Side-chain swaps in a minibinder against a LigA subunit domain protein

The target is the extradiol ring-cleavage dioxygenase LigAB LigA subunit domain-containing protein from a Chloroflexota bacterium.

Target sequence: MSLRALIDVTTKLMTDGEYRNLLVNDPEAALGQFNLSPGEREAVRSRDQWLLEECGLEEWTARWMTSLR

Starting binder sequence: SSNSSSEEDALEIFIAVQLLIAHVRELRRAKKEGDPKEVERAKSILRKLAKVLEEYVKKNPNDVPAKQALETVRKVLA

Folding the sequences together gives this model.
């Protein structure tokens, strides 16, 4: 399980509005850029706080990710 | 929420600072290891985070911790 990849995705979500759109429109393309485990991919695709925290993401960071549009 | 405000902006900046710390550590490691590709990757990420901080500081000029974080990342990138 690689927390570094999850941090990189979080950073790209914060810094790149086009990436946010790509995640909504083509999640496989967006997430395939990162070395995420299957559990991490599902957590980010769903933006589910429980799943994100199970992957090791800090509570406030997970909450921030679930609030994105 | 869509009616967020300074509180949602503050959460975003709190997360941005945590991400900045993580990527500064990566930059320092890459410099010590002599890995110029990782140095440039970390710098590129830090420039993007600096942009997030710049936009926030424009809207919140009285947030001293955010201004200090922005100054810190600029020094690291210099």
């Amino acid at each position: 399980m690689s927390l570094r990849a999850l941090i990189d995705v979080t950073t790209k979500l914060m810094t790149d509005g086009e990436y946010r759109n790509l995640l909504v429109n083509d999640p496989e393309a967006a997430l395939g850029q990162f070395n995420l485990s299957p559990g991490e991919r599902e957590a980010v695709r769903s933006r589910d706080q429980w799943l994100l925290e199970e992957c090791g993401l800090e509570e406030w960071t997970a909450r921030w990710m679930t609030s994105l549009r | 929420s869509s009616n967020s405000s300074s509180e949602e902006d503050a959460l975003e900046i709190f997360i941005a600072v945590q991400l900045l710390i993580a990527h500064v550590r990566e930059l320092r490691r890459a410099k010590k290891e002599g890995d110029p590709k990782e140095v440039e990757r970390a710098k590129s990420i830090l420039r993007k985070l600096a942009k997030v901080l710049e936009e926030y500081v424009k809207k919140n000029p009285n947030d001293v911790p955010a201004k200090q974080a922005l100054e810190t990342v600029r020094k690291v990138l210099a």

All structures and binding effects here are computed predictions, not laboratory measurements.

1. Problem: The starting binder is the first reference, the design to beat. Its E12, in helix 1, lies against target M14 and W64 and forms a salt bridge with target R20. Classify the predicted effect of E12P on binding as increased, decreased or unchanged. Solution: Greatly decreased. Of those partners, P12 keeps only W64. Binder L11 loses target W64 and binder V52 loses target M14, though binder H23 gains target I7. Proline lacks a backbone amide hydrogen, so it probably disturbs the helix too.

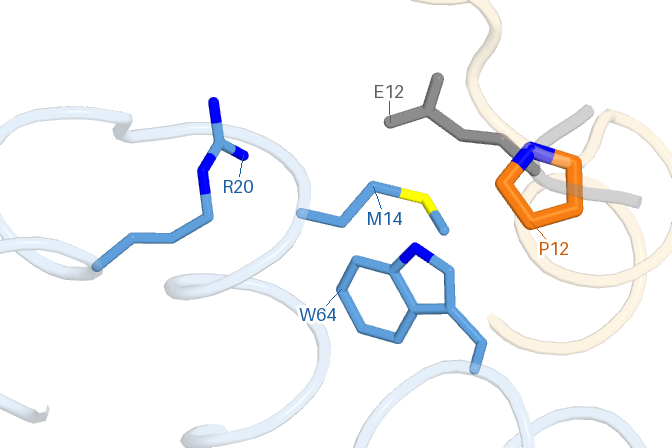
E12P beside target M14, R20 and W64, with the old side chain gray, the new one orange and target residues blue. In every panel, a dashed line is a polar contact in that particular model; the text goes by what most predictions agree on, which may be fewer bonds.

2. Problem: Binder S1 lies in a loop without a steady partner. In helix 1, I15 nestles among target M14, W60, T61 and W64, and binder A16 meets target M14. Is predicted binding gained or reduced with S1E, I15S and A16L? Solution: Reduced. S15 hydrogen-bonds to the target W60 backbone and keeps T61 and W64, but loses M14. Binder L16 still meets that methionine, and E1 stays free. A small polar serine probably covers this greasy patch poorly, though its effect is not isolated.

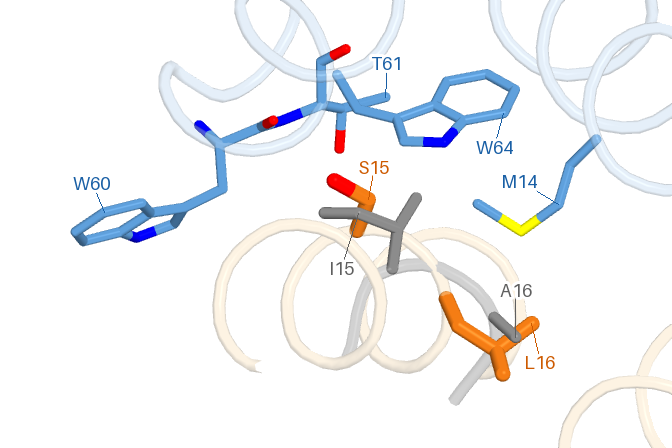
I15S and A16L with target M14, W60, T61 and W64.

3. Problem: Binder E26, in helix 1, forms a salt bridge with target R4. Is the E26D mutant expected to keep, gain or lose binding? Solution: It is likely to lose binding. D26 retains the bridge, so the contacts do not explain the drop. Aspartate is one methylene shorter and may reach the arginine less comfortably.

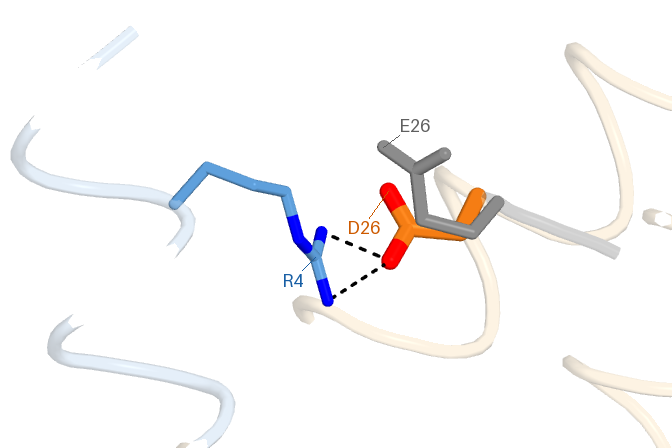
E26D with target R4.

4. Problem: In helix 1, binder L11 rests on target W60 and W64, and binder L19 on target T10, T11 and M14. Binder R41, in helix 2, pairs with target D8 near the like-charged target R4. Are L11I, L19A and R41V worth making? Solution: Probably not; binding is predicted to fall steeply. The mutant cannot be placed reliably on the target. Trimming a central leucine and removing a salt bridge could both contribute.

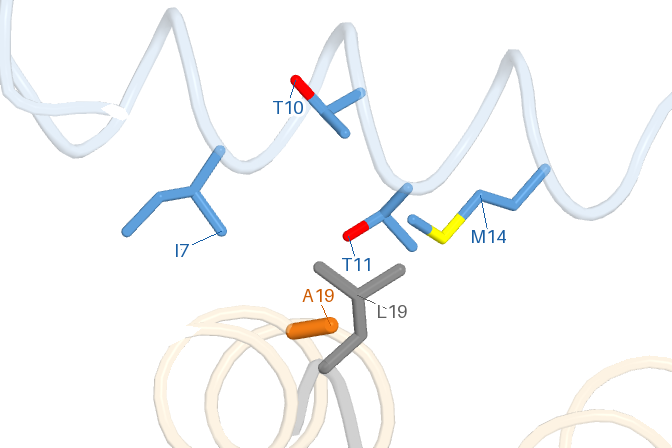
L19A with target I7, T10, T11 and M14.

5. Problem: Binder S1 has no steady partner, while L11 and I15 share target W60 and W64. With S1E, L11F and I15W, would the modelled binder hold on more firmly? Solution: No, far less firmly, and no dependable bound arrangement emerges. Tryptophan may be too bulky for the space that I15 fills, but the three swaps cannot be separated here.

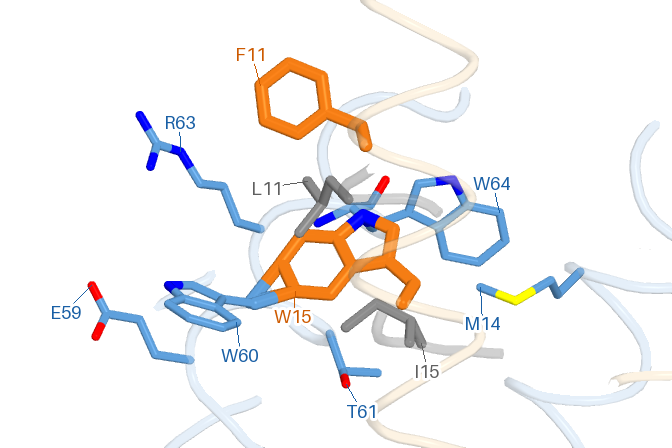
I15W and L11F with target M14, W60, T61, R63 and W64.

6. Problem: Binder H23, in helix 1, hydrogen-bonds to target T11, while binder E26 and R41 pair with target R4 and D8, respectively. What happens to binding with H23N, E26W and R41Y? Solution: It is predicted to drop sharply. N23 has no lasting contact, W26 lies against target R4 and I7, and binder Y41 touches and hydrogen-bonds to target D8. Binder L49 also loses target T15. The aromatic contacts seem a poor trade for two salt bridges and the histidine's hydrogen bond.

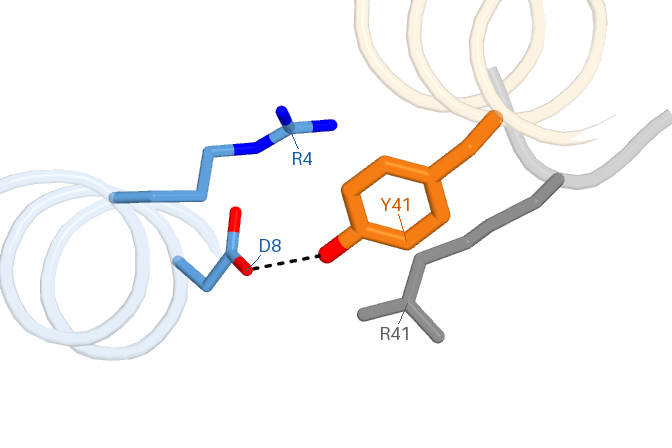
R41Y with target R4 and D8.

7. Problem: Binder A22, in helix 1, makes no consistent contact with the target. Classify the predicted effect of A22I on binding as increased, decreased or unchanged. Solution: Increased. I22 reaches target I7, although binder L49 loses target T11. The larger hydrophobic side chain probably buries surface that alanine cannot reach. This mutant becomes the reference, carrying A22I forward.

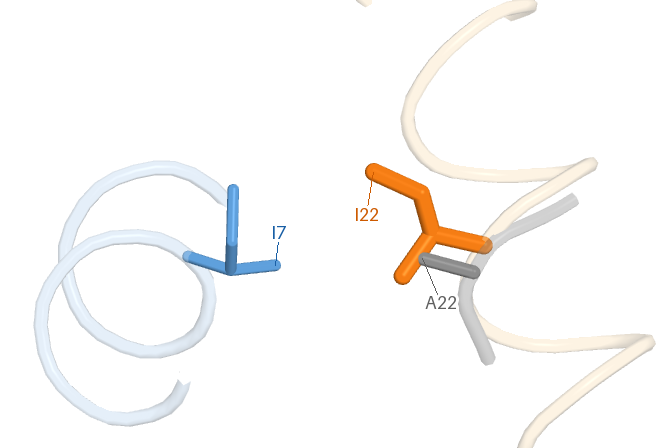
A22I with target I7.

8. Problem: Binder L19 covers target T10, T11 and M14. In helix 2, binder R41 pairs with target D8, and binder K48 leans on target T15. Is predicted binding gained or reduced with L19K, R41Q and K48E? Solution: Greatly reduced, with no trustworthy placement to inspect. Burying lysine's charge where leucine sat is a plausible cost, as is losing the charge that complements target D8.

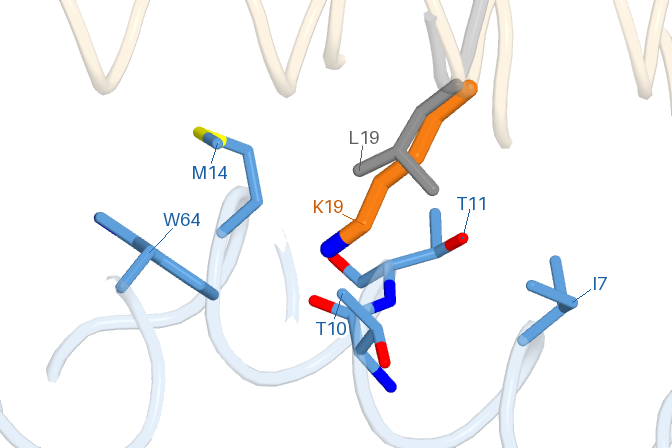
L19K, with the mutant laid onto the earlier design's pose, beside target I7, T10, T11, M14 and W64.

9. Problem: Binder E12 contacts target M14, R20 and W64, and binder A16 touches target M14. Binder K31, also in helix 1, has no steady partner. Should a mutant with E12I, A16L and K31E be expected to keep, gain or lose binding? Solution: It is likely to lose a great deal. I12 keeps only target M14, which binder L16 merely grazes, though binder L49 regains target T11. Two bulky hydrophobic residues a turn apart may fit poorly around the methionine, but no swap is tested alone.

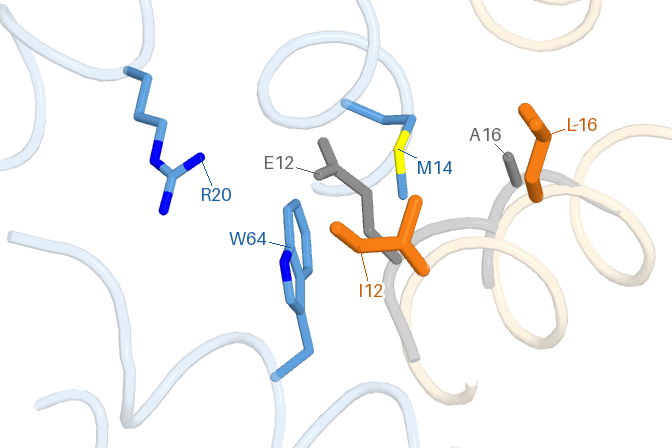
E12I and A16L with target M14, R20 and W64.

10. Problem: Binder I15 sits among target M14, W60, T61 and W64. Is I15P worth making? Solution: Probably not; a large fall in binding is predicted. P15 loses target W60, and binder E12 loses all its target partners. Binder L19 gains target I7 and binder L49 regains target T11, without making up the loss. Changes this widespread suggest that proline distorts helix 1.

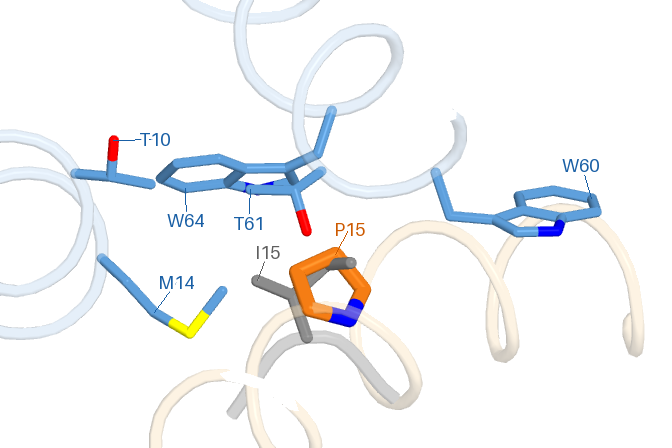
I15P with target T10, M14, W60, T61 and W64.

11. Problem: Binder E8, in helix 1, has no steady partner. L11 rests on target W60 and W64, and binder E12 contacts target M14, R20 and W64. With E8D, L11F and E12Q, would the modelled binder hold on more firmly? Solution: Yes, more firmly. F11 keeps both tryptophans and adds target R63. Binder Q12 keeps only target M14, binder D8 stays free, and binder L49 regains target T11. An aromatic ring plausibly suits the tryptophans and arginine, though credit belongs to the whole set. All three swaps join A22I in the new reference.

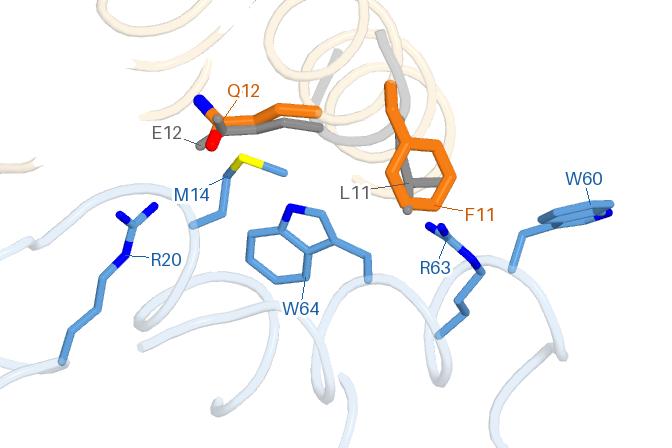
L11F and E12Q with target M14, R20, W60, R63 and W64.

12. Problem: Binder I15 still touches target M14, W60, T61 and W64. Binder D35, in a loop, and K43, in helix 2, lack steady partners. What happens to binding with I15P, D35T and K43R? Solution: It is predicted to go far down. P15 loses target M14 and W60, while binder T35 and R43 stay free. Binder F11, Q12 and E38 lose target W64, M14 and R4, respectively, despite new contacts elsewhere. Proline is the likeliest cause, given its earlier effect alone.

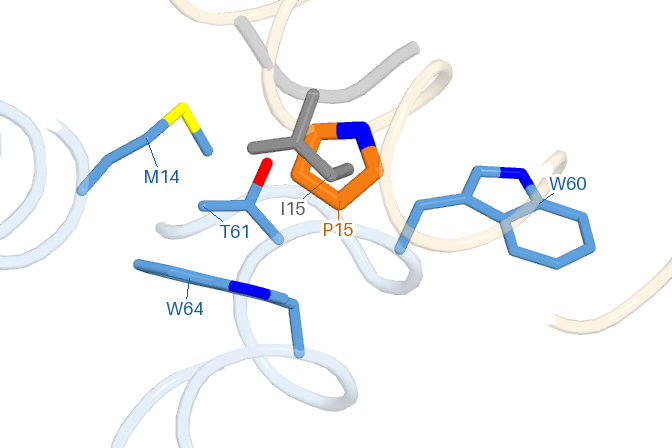
I15P with target M14, W60, T61 and W64.

13. Problem: Binder I15 and L19 flank target M14, and binder L49, in helix 2, lies on target T11 and T15. Classify the predicted effect of I15E, L19W and L49R on binding as increased, decreased or unchanged. Solution: Greatly decreased. The complex is too uncertain for contacts to be read. Two charges and a bulky ring probably clash with a surface suited to aliphatic side chains.

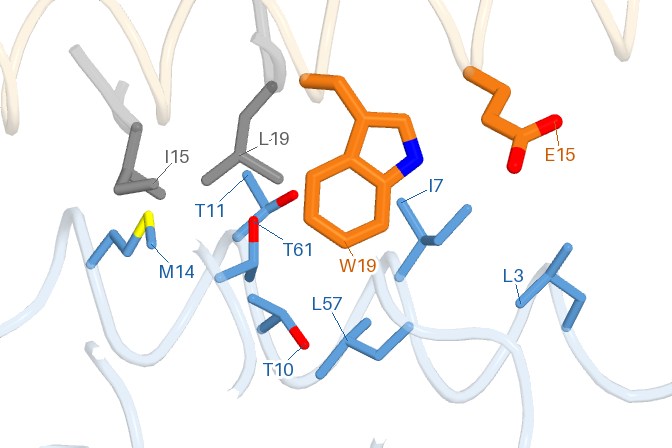
L19W and I15E with target I7, T10, T11, M14 and T61.

14. Problem: Binder F11 touches target W60, R63 and W64. Binder Q12 and I15 share target M14, and I15 also meets target W60, T61 and W64. Is predicted binding gained or reduced with F11L, Q12I and I15V? Solution: Reduced. L11 and I12 keep their predecessors' partners, but V15 no longer reaches target W60. Smaller side chains at 11 and 15 probably fill the site less snugly, though each swap's share is unknown.

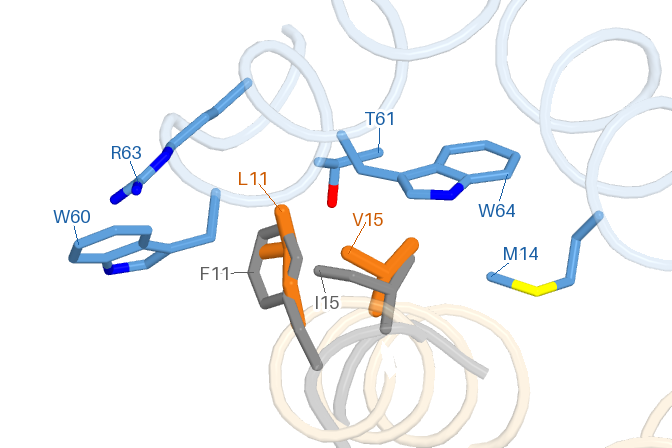
I15V and F11L with target M14, W60, T61, R63 and W64.

15. Problem: In the reference, binder F14, in helix 1, lies against target W60. Is the F14R mutant expected to keep, gain or lose binding? Solution: It is likely to lose binding. R14 finds no lasting partner. Arginine can stack on tryptophan, but here the rigid, nonpolar phenyl ring seems the better fit.

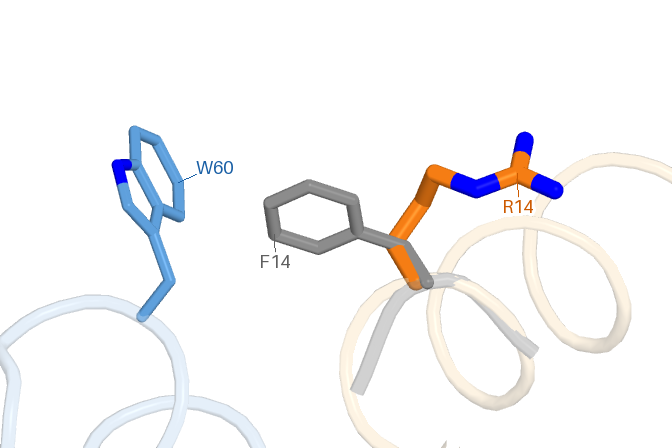
F14R with target W60.

16. Problem: Binder F11 touches target W60, R63 and W64, while binder Q12 and I22 meet target M14 and I7, respectively. Are F11Y, Q12N and I22M worth making? Solution: Probably not; binding is predicted to fall. Y11 hydrogen-bonds to the backbone of target W60 and W64 but packs only against W64. Binder N12 trades target M14 for a hydrogen bond to W64, and binder M22 keeps target I7. The new hydrogen bonds may not repay the lost packing, since polar groups must shed water to form them.

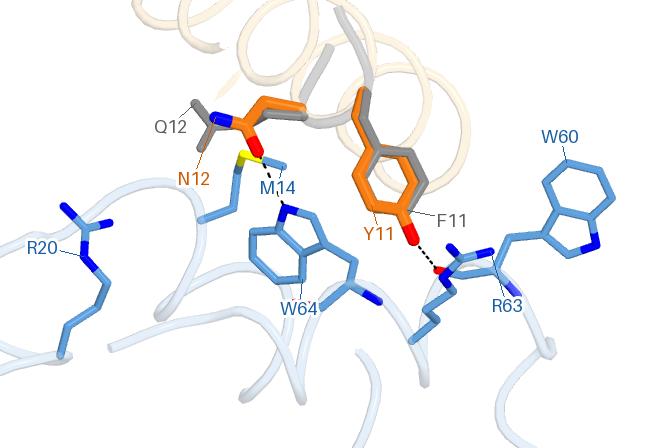
F11Y and Q12N with target M14, R20, W60, R63 and W64.

The best design is mutant 11, which carries E8D, L11F, E12Q and A22I and is predicted to bind far better than the start.

Final sequence: SSNSSSEDDAFQIFIAVQLLIIHVRELRRAKKEGDPKEVERAKSILRKLAKVLEEYVKKNPNDVPAKQALETVRKVLA

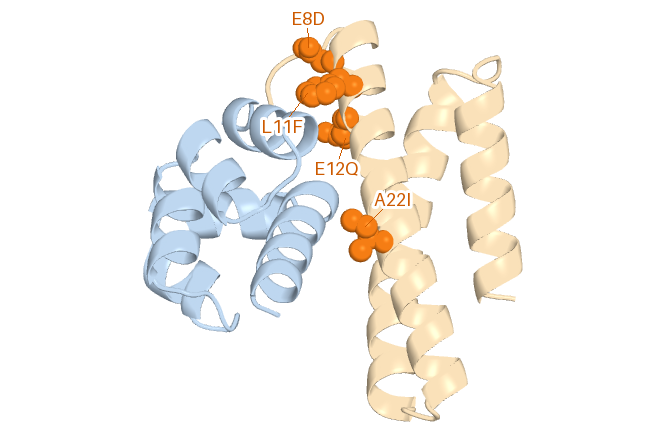
The final complex, with the target pale blue, the binder pale orange and side chains that differ from the start as orange spheres.

The predictions favor an unbroken helix 1 with a closely fitted hydrophobic face. That means phenylalanines at binder positions 11 and 14 beside target W60, isoleucine at 15 among target M14, W60, T61 and W64, leucine at 19 over target T10, T11 and M14, and isoleucine at 22 against target I7. The best design also has a small alanine at 16 and glutamine at 12, so a salt bridge to target R20 appears dispensable.

Around that face, the favored design keeps binder H23 hydrogen-bonded to target T11, binder E26 and E38 paired with target R4, and binder R41 paired with target D8. Binder K48, L49 and V52 cover target T15.

Single swaps argue against proline at binder 12 or 15, arginine at 14 and aspartate at 26. Combined swaps suggest, less certainly, avoiding charges at 15, 19 and 49, size changes at 15 and 19, and trading packing or the salt bridges to target R4 and D8 for new hydrogen bonds.